The target was an S-protein homolog from Apioideae.

Target sequence: MRPNKFFPALAIAIYLISTKCYSKITVEIISGIHSHAEPVRVRCQSKDDDLGYHSLESQEHMDWQFKPTLLGNTLFFCHFYWNGKDKSIVVYDNNKMYAKCINRVQRILKCCWKVKADGFYFSNINRRGTYVKMYDW

Starting binder sequence: MRRNYTKAELQAIFDAKRREYAARGYAATGEITDERYDHFSFYLRRLADGKKLLRFRFRRRAA

Predicted structure:
Amino acid sequence: MRPNKFFPALAIAIYLISTKCYSKITVEIISGIHSHAEPVRVRCQSKDDDLGYHSLESQEHMDWQFKPTLLGNTLFFCHFYWNGKDKSIVVYDNNKMYAKCINRVQRILKCCWKVKADGFYFSNINRRGTYVKMYDW
Amino acid sequence: MRRNYTKAELQAIFDAKRREYAARGYAATGEITDERYDHFSFYLRRLADGKKLLRFRFRRRAA
């Protein structure tokens, strides 16, 4: 049976919910280490994905995209190595960070992490990249 | 005192990254994406299973 031009309210609600579902999340890692220092090495993983080891020289960055799962909790963590130090941090947690990565005005979903000599900084880049220190090494 | 790379300098950095990743079993595809010659990007695909993993953006300025 075909819908007529006066769709039932339930069908309209289901359609609207379906069309708003899921934007991709971008996580970005940026090296804020000085240009003559050794590179930051980083390995990022989730339960299902191992992105491997990568070296980031000063101002280099990497990013990846994923869709959050409907029922699961997507979690990415990264292990960083620099200047004889190492640290693992959670760079995305669907239950705790989805809202932090949303810029509702621009509809951009980006979690930005900058690694500096004194620690790890987070930003929603949509506000001109204002970074807040989250962790020490 | 930072300046943009020349196109040739940026291309050399890009080619070195491609060679490094190829030696590790990754296909790196991409291009110089900025006429200012201060960055490039590429996508990594793991050759063992063909999985597309991530994008690198290399924004650098010459010393």
């Amino acid at each position: 049976m075909r819908p007529n031009k006066f769709f039932p309210a339930l069908a309209i609600a289901i359609y609207l919910i379906s069309t708003k579902c899921y934007s991709k999340i971008t996580v970005e890692i940026i090296s804020g280490i000085h240009s003559h220092a050794e590179p930051v090495r980083v390995r990022c993983q989730s339960k299902d994905d191992d992105l491997g080891y990568h070296s980031l020289e000063s101002q280099e960055h990497m990013d990846w995209q994923f869709k959050p799962t409907l029922l699961g909790n997507t979690l990415f963590f990264c292990h960083f190595y620099w200047n004889g130090k190492d640290k693992s941090i959670v760079v995305y947690d669907n239950n705790k960070m989805y809202a932090k990565c949303i810029n509702r005005v621009q509809r951009i979903l980006k979690c930005c992490w900058k690694v500096k000599a004194d620690g790890f900084y987070f930003s929603n880049i949509n506000r001109r990249g204002t970074y807040v220190k989250m962790y020490d090494w | 005192m930072r300046r943009n790379y020349t196109k040739a300098e940026l291309q050399a950095i890009f080619d070195a990254k491609r060679r490094e990743y190829a030696a590790r079993g990754y296909a790196a595809t991409g291009e110089i994406t900025d006429e200012r010659y201060d960055h490039f990007s590429f996508y990594l695909r793991r050759l063992a299973d063909g999985k597309k993993l991530l994008r690198f953006r290399f924004r650098r300025r010459a010393a």

All structures and binding outcomes described here came from prediction rather than experiment.

## Round 1

The binder received F56V + R60A. Its F56, in strand 3, had rested against target L56, while loop residue R60 formed salt bridges with target E57 and E60. Predicted affinity was much lower, and no reliable pose emerged. Shrinking a hydrophobic contact or removing the charge pairs could have been responsible. The starting design remained the incumbent.

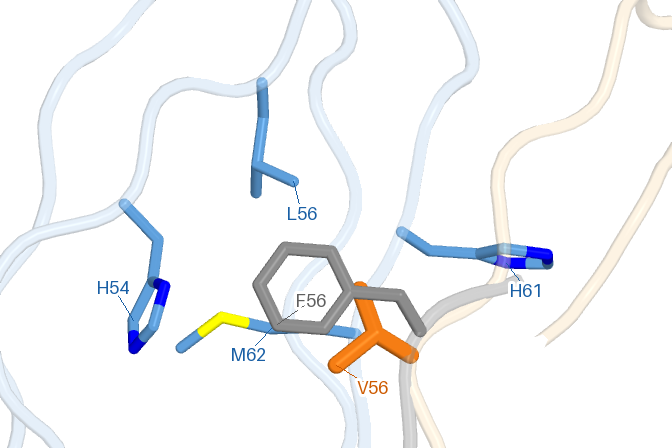
F56V laid onto the earlier pose near target H54, L56, H61 and M62, with the old side chain gray, the new one orange and target residues blue. Throughout, dashed lines are the polar contacts of just the one model drawn; only those that persist from model to model count as bonds in the text.

## Round 2

In R2A + R60D, the first arginine had only grazed target S35 and Q59, and the second had paired with target E57 and E60. The pair was predicted to strengthen binding and became the incumbent. Neither new residue held a steady contact, but binder K17 gained a hydrogen bond to the target S55 backbone, F58 packed against target Q59, and R59 bonded to Q59 backbone to backbone. The end of strand 3 may have settled better, and R60's salt bridges were evidently dispensable.

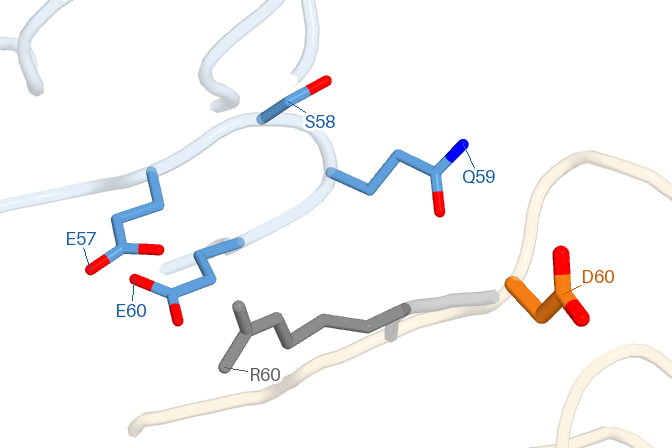
R60D beside target E57, S58, Q59 and E60.

## Round 3

F14V + R36G altered a helix residue and a loop residue, neither in steady contact with the target. The variant ranked far lower and was dropped. The new residues made no lasting contacts either, but the pose shifted. Binder K17 lost its links to target S55 and E60, and R46 lost its bond to the target D50 backbone. An indirect effect through the binder's own fold seemed plausible.

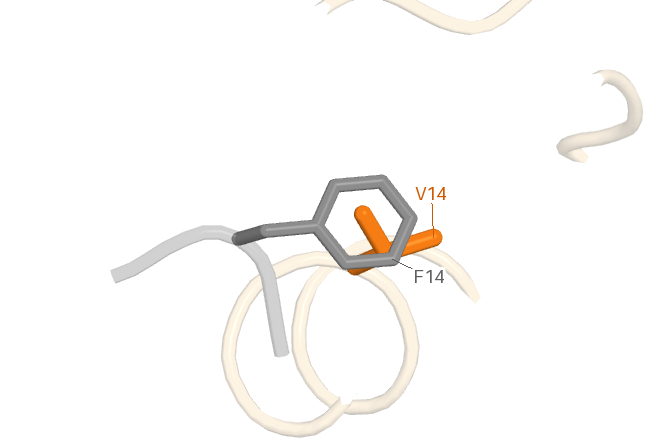
F14V, with no target residue close enough to be drawn.

## Round 4

L44Y + F58Y introduced two tyrosines. L44, in strand 2, had brushed target H54, and F58, in strand 3, had packed against target Q59. The pair was predicted to destabilize the complex severely, and the incumbent stayed. No dependable pose was found, so extra bulk at 44 and an added hydroxyl at 58 both remained possible causes.

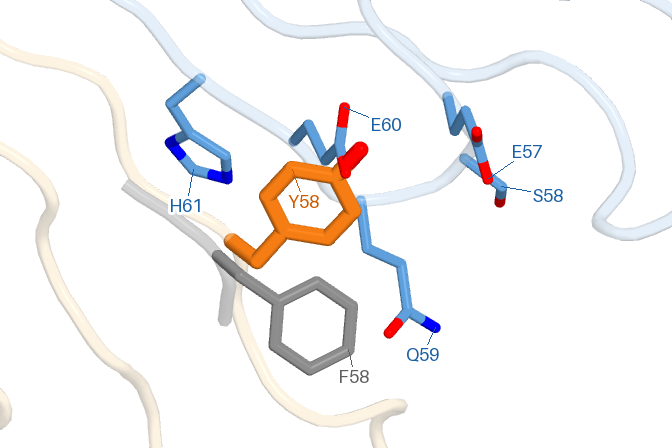
F58Y laid onto the earlier pose near target E57, S58, Q59, E60 and H61.

## Round 5

Next came Y26S + R59S. Y26, in strand 1, had leaned on target H54, while R59 packed against target H61 and shared a backbone hydrogen bond with target Q59. Predicted binding was much weaker, and both replacements were discarded. S59 kept the backbone bond, but neither serine reproduced the packing. New contacts from binder K51 to target D49 and binder R57 to target H61 apparently did not compensate.

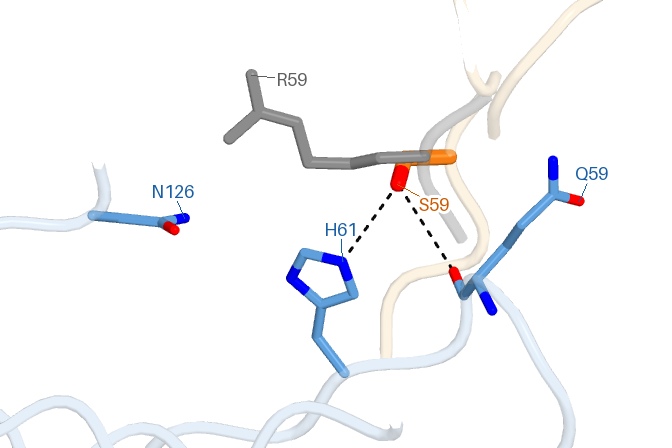
R59S with target Q59, H61 and N126.

## Round 6

R3K + L53V changed an arginine with no steady target contact and a strand 3 leucine lying against target L51. This design ranked higher and became the incumbent. K3 made no lasting contact and V53 still packed against L51, so the contacts did not explain the gain. Valine's preference for β-strands may have helped.

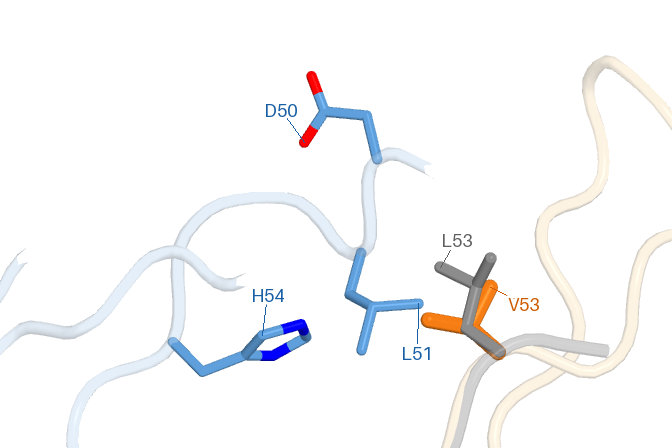
L53V near target D50, L51 and H54.

## Round 7

L44M + V53I exchanged the binder's light touch on target H54 and its contact with target L51 for other hydrophobic side chains. The pair was predicted to be strongly deleterious and was not kept. With no trustworthy pose, the cause was unclear. Leucine had already fitted at 53, so size alone was a poor explanation there, and L44 had now been changed in two heavy losses.

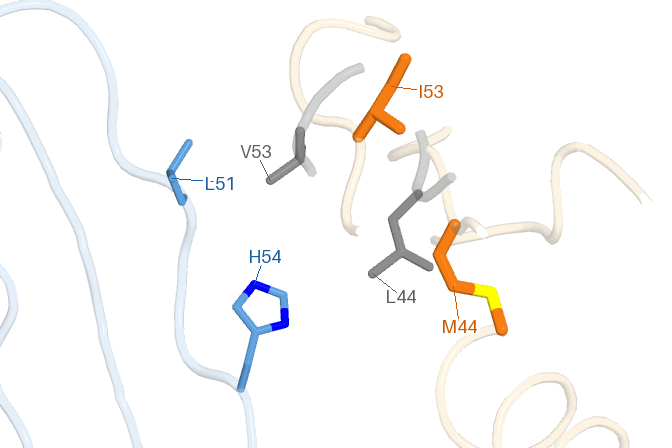
V53I and L44M laid onto the earlier pose near target L51 and H54.

## Round 8

In R55H + R61E, strand 3 residue R55 had held target D63 through a backbone hydrogen bond, packing and a salt bridge. The R61 backbone had bonded to target Q59. Predicted affinity was lower, and the incumbent stood. E61 kept its backbone bond, and H55 kept the backbone pairing and packing but traded the salt bridge for a hydrogen bond. Binder F58 gained packing on target E60, while Y26 left target H54. Removing two positive charges probably suited this acidic surface poorly.

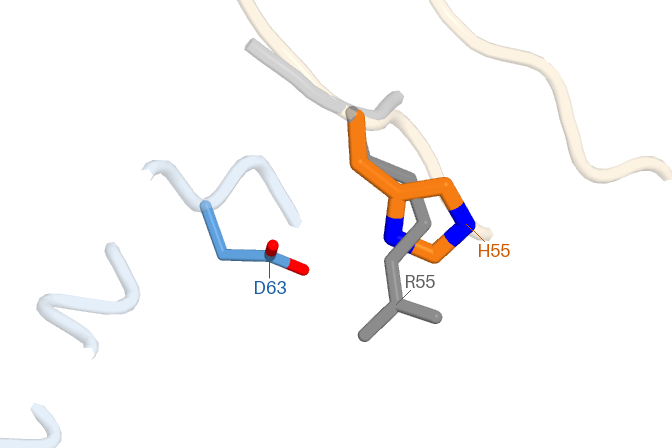
R55H opposite target D63.

## Round 9

V53E + R61L replaced the valine against target L51 and the arginine whose backbone bonded to target Q59. The variant was predicted to weaken binding greatly and was set aside. In a different pose, E53 had no steady contact and L61 packed against target E60. A carboxylate was probably a poor partner for L51, especially next to the target's acidic D49 and D50.

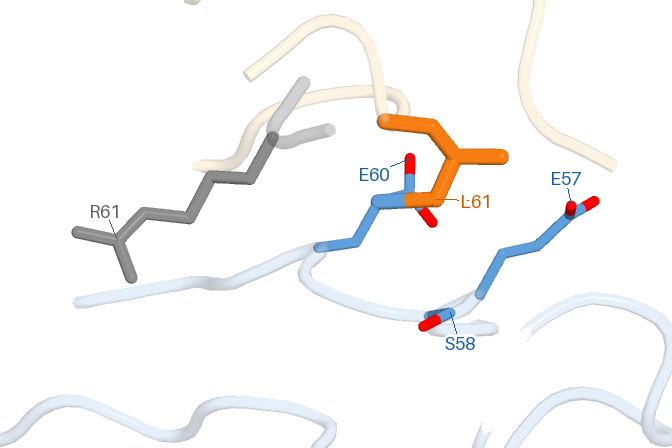
R61L with the old binder laid onto the new pose, near target E57, S58 and E60.

## Round 10

R46I + A62M followed. R46, in strand 2, had hydrogen-bonded to the target D50 backbone, whereas A62 had no regular partner. The design ranked far below the incumbent, which stayed. No convincing pose was obtained. Isoleucine's side chain cannot donate a hydrogen bond, a likely cost, though the methionine could also have contributed.

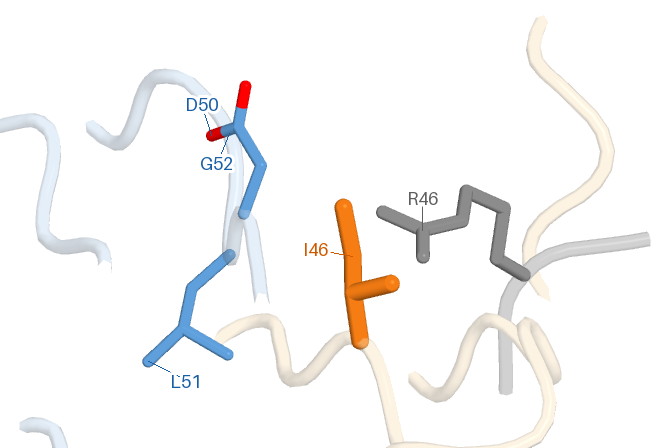
R46I laid onto the earlier pose near target D50, L51 and G52.

## Round 11

K51E + R57T altered two basic residues. Loop residue K51 had formed a salt bridge with target D49. R57, in strand 3, had bridged target E28 and D63 and paired with the target H61 backbone, while lying near the like charge of target K110. The pair was predicted to destabilize the complex greatly and was rejected. No pose was reliable, plausibly because one replacement reversed a complementary charge and the other removed one.

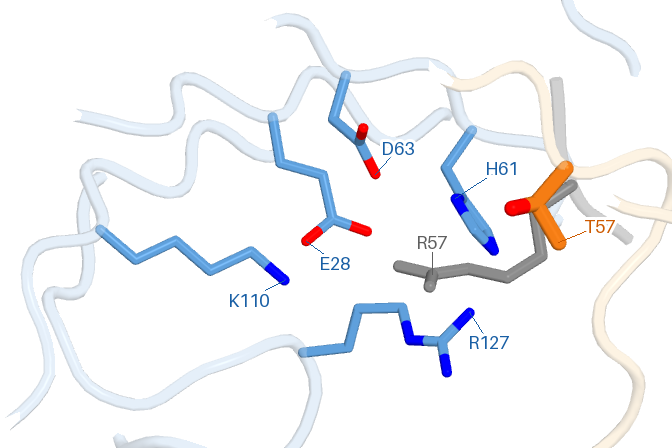
R57T among target E28, H61, D63, K110 and R127.

## Round 12

R46E + A62G revisited the arginine bonded to the target D50 backbone and the alanine without a steady contact. Predicted affinity fell sharply, leaving the incumbent in place. Again there was no credible pose. Glutamate, like isoleucine, lacks arginine's hydrogen-bond donors, which fitted a role for R46. However, A62 had changed both times too.

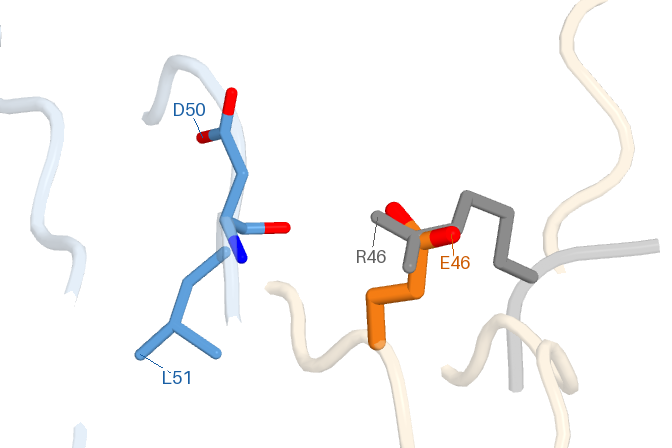
R46E laid onto the earlier pose near target D50 and L51.

## Round 13

In A16R + R59P, helix residue A16 had no steady target contact, while R59 bonded to the target Q59 backbone and packed against target H61. The pair was predicted to be beneficial and became the incumbent. R16 formed a salt bridge with target E57, as did K17, although this put binder E20 near the same negative charge. P59 packed against Q59 and its backbone bonded to H61. Binder F58 gained packing on target E60, and R61 lost its bond to Q59. Better charge pairing and a stiffer loop could each have helped.

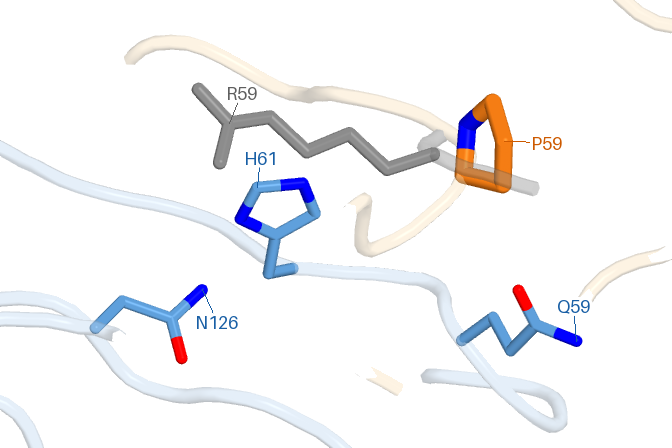
R59P with target Q59, H61 and N126.

## Round 14

H39W + L54M changed a loop histidine with no steady contact and a strand 3 leucine lying against target H54 and M62. The combination was predicted to be neutral, so the incumbent was retained. W39 found no partner, and M54 preserved both contacts, suggesting that either hydrophobic side chain fitted. Binder R57 and D60 gained contacts with target H61, while F56 lost its packing on target L56.

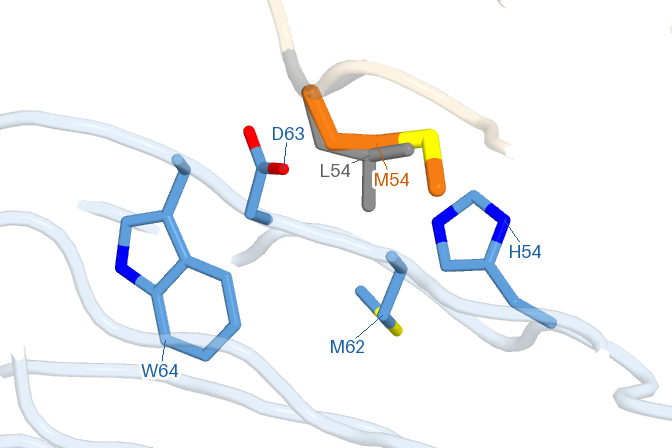
L54M near target H54, M62, D63 and W64.

## Round 15

Y26G + F56E replaced two aromatic residues, Y26 against target H54 and F56 against target L56 and E60. Binding was predicted to weaken drastically, and neither was carried forward. No reliable pose remained. Glycine offered no side chain for packing, and glutamate would have brought a negative charge toward E60. Earlier losses at both positions also fitted a need for the rings, without isolating either.

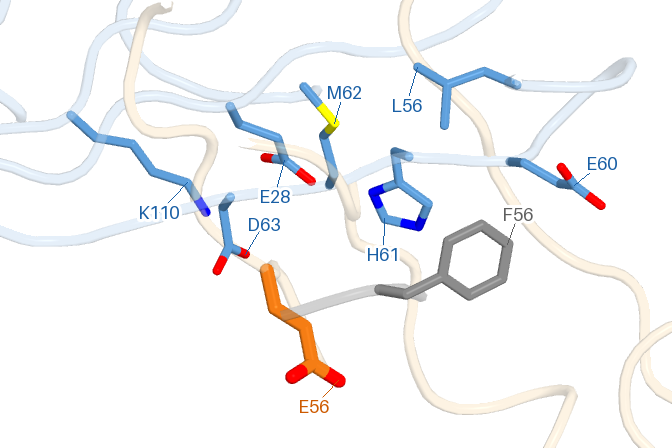
F56E laid onto the earlier pose near target E28, L56, E60, H61, M62, D63 and K110.

## Round 16

In R24Q + F58Y, helix residue R24 had hydrogen-bonded to the target Y53 backbone, and F58 had packed against target Q59 and E60. The variant ranked far lower and was discarded. Q24 only skimmed Y53, while Y58 packed against and hydrogen-bonded to E60 but left Q59. Binder K17 and E20 lost their interactions with target E57, and F56 exchanged target E60 for M62. The hydroxyl may have rearranged this patch, though the lost R24 bond was another candidate.

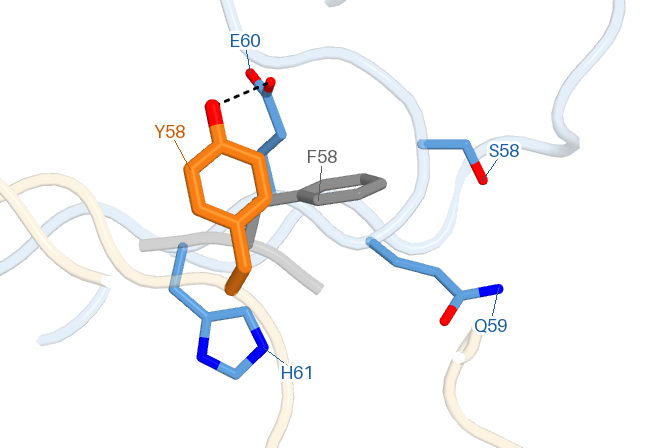
F58Y beside target S58, Q59, E60 and H61.

## Round 17

A2R + R24Q changed an alanine that grazed target Q59 and the arginine bonded to the target Y53 backbone. Predicted affinity was about the same, and the incumbent stayed. R2 made no steady contact, and Q24 again only brushed Y53. The R24 bond therefore seemed expendable, pointing to F58Y as the main cost in round 16. Tolerance of R2 likewise suggested that R60D had driven the gain in round 2.

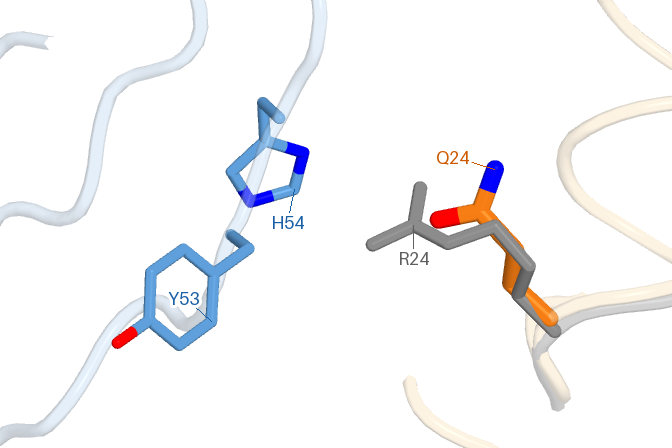
R24Q near target Y53 and H54.

## The final design

The best design came from round 13 and carried R2A + R3K + A16R + L53V + R59P + R60D. It ranked far higher than the start, with a confidently predicted interface.

Final binder sequence: MAKNYTKAELQAIFDRKRREYAARGYAATGEITDERYDHFSFYLRRLADGKKVLRFRFPDRAA

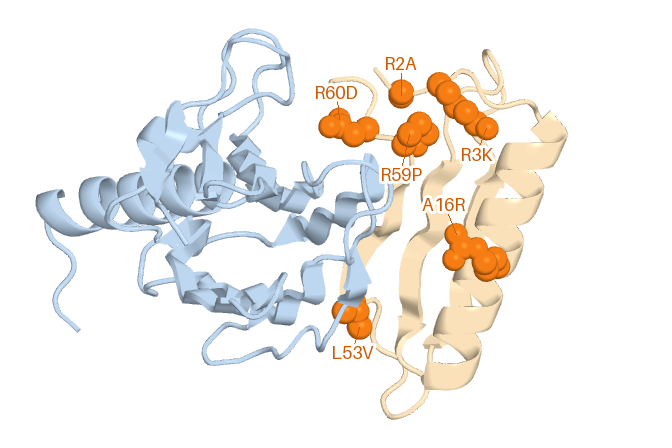
The whole final complex, with the target pale blue, the binder pale orange and side chains differing from the start as orange spheres.

## What this target wants

The predictions favored a binder strand running along target H61 to D63, held by backbone hydrogen bonds from R55 and R57. Positive side chains suited the target's acidic groups, with binder R55 and R57 facing D63 and E28, and R16 and K17 facing E57 and E60. Binder R46 supplied a donor to the target D50 backbone.

Packing favored valine at binder position 53 against target L51, leucine or methionine at 54 against target H54 and M62, and phenylalanines at 56 and 58 along target L56, Q59 and E60. Binder Y21 and Y26 added rings against target H54. Beyond the strand, P59 and D60 suited the loop, with D60 finally reaching target K114 and N126.

The predictions argued against a hydroxyl at binder position 58, acids at 46, 53 or 56, small residues at 26 or 56, and removing the arginines at 55 and 57. They also suggested caution with F14, R36 and L44, despite little or no target contact. Because replacements came in pairs, these preferences for single positions remained inferences.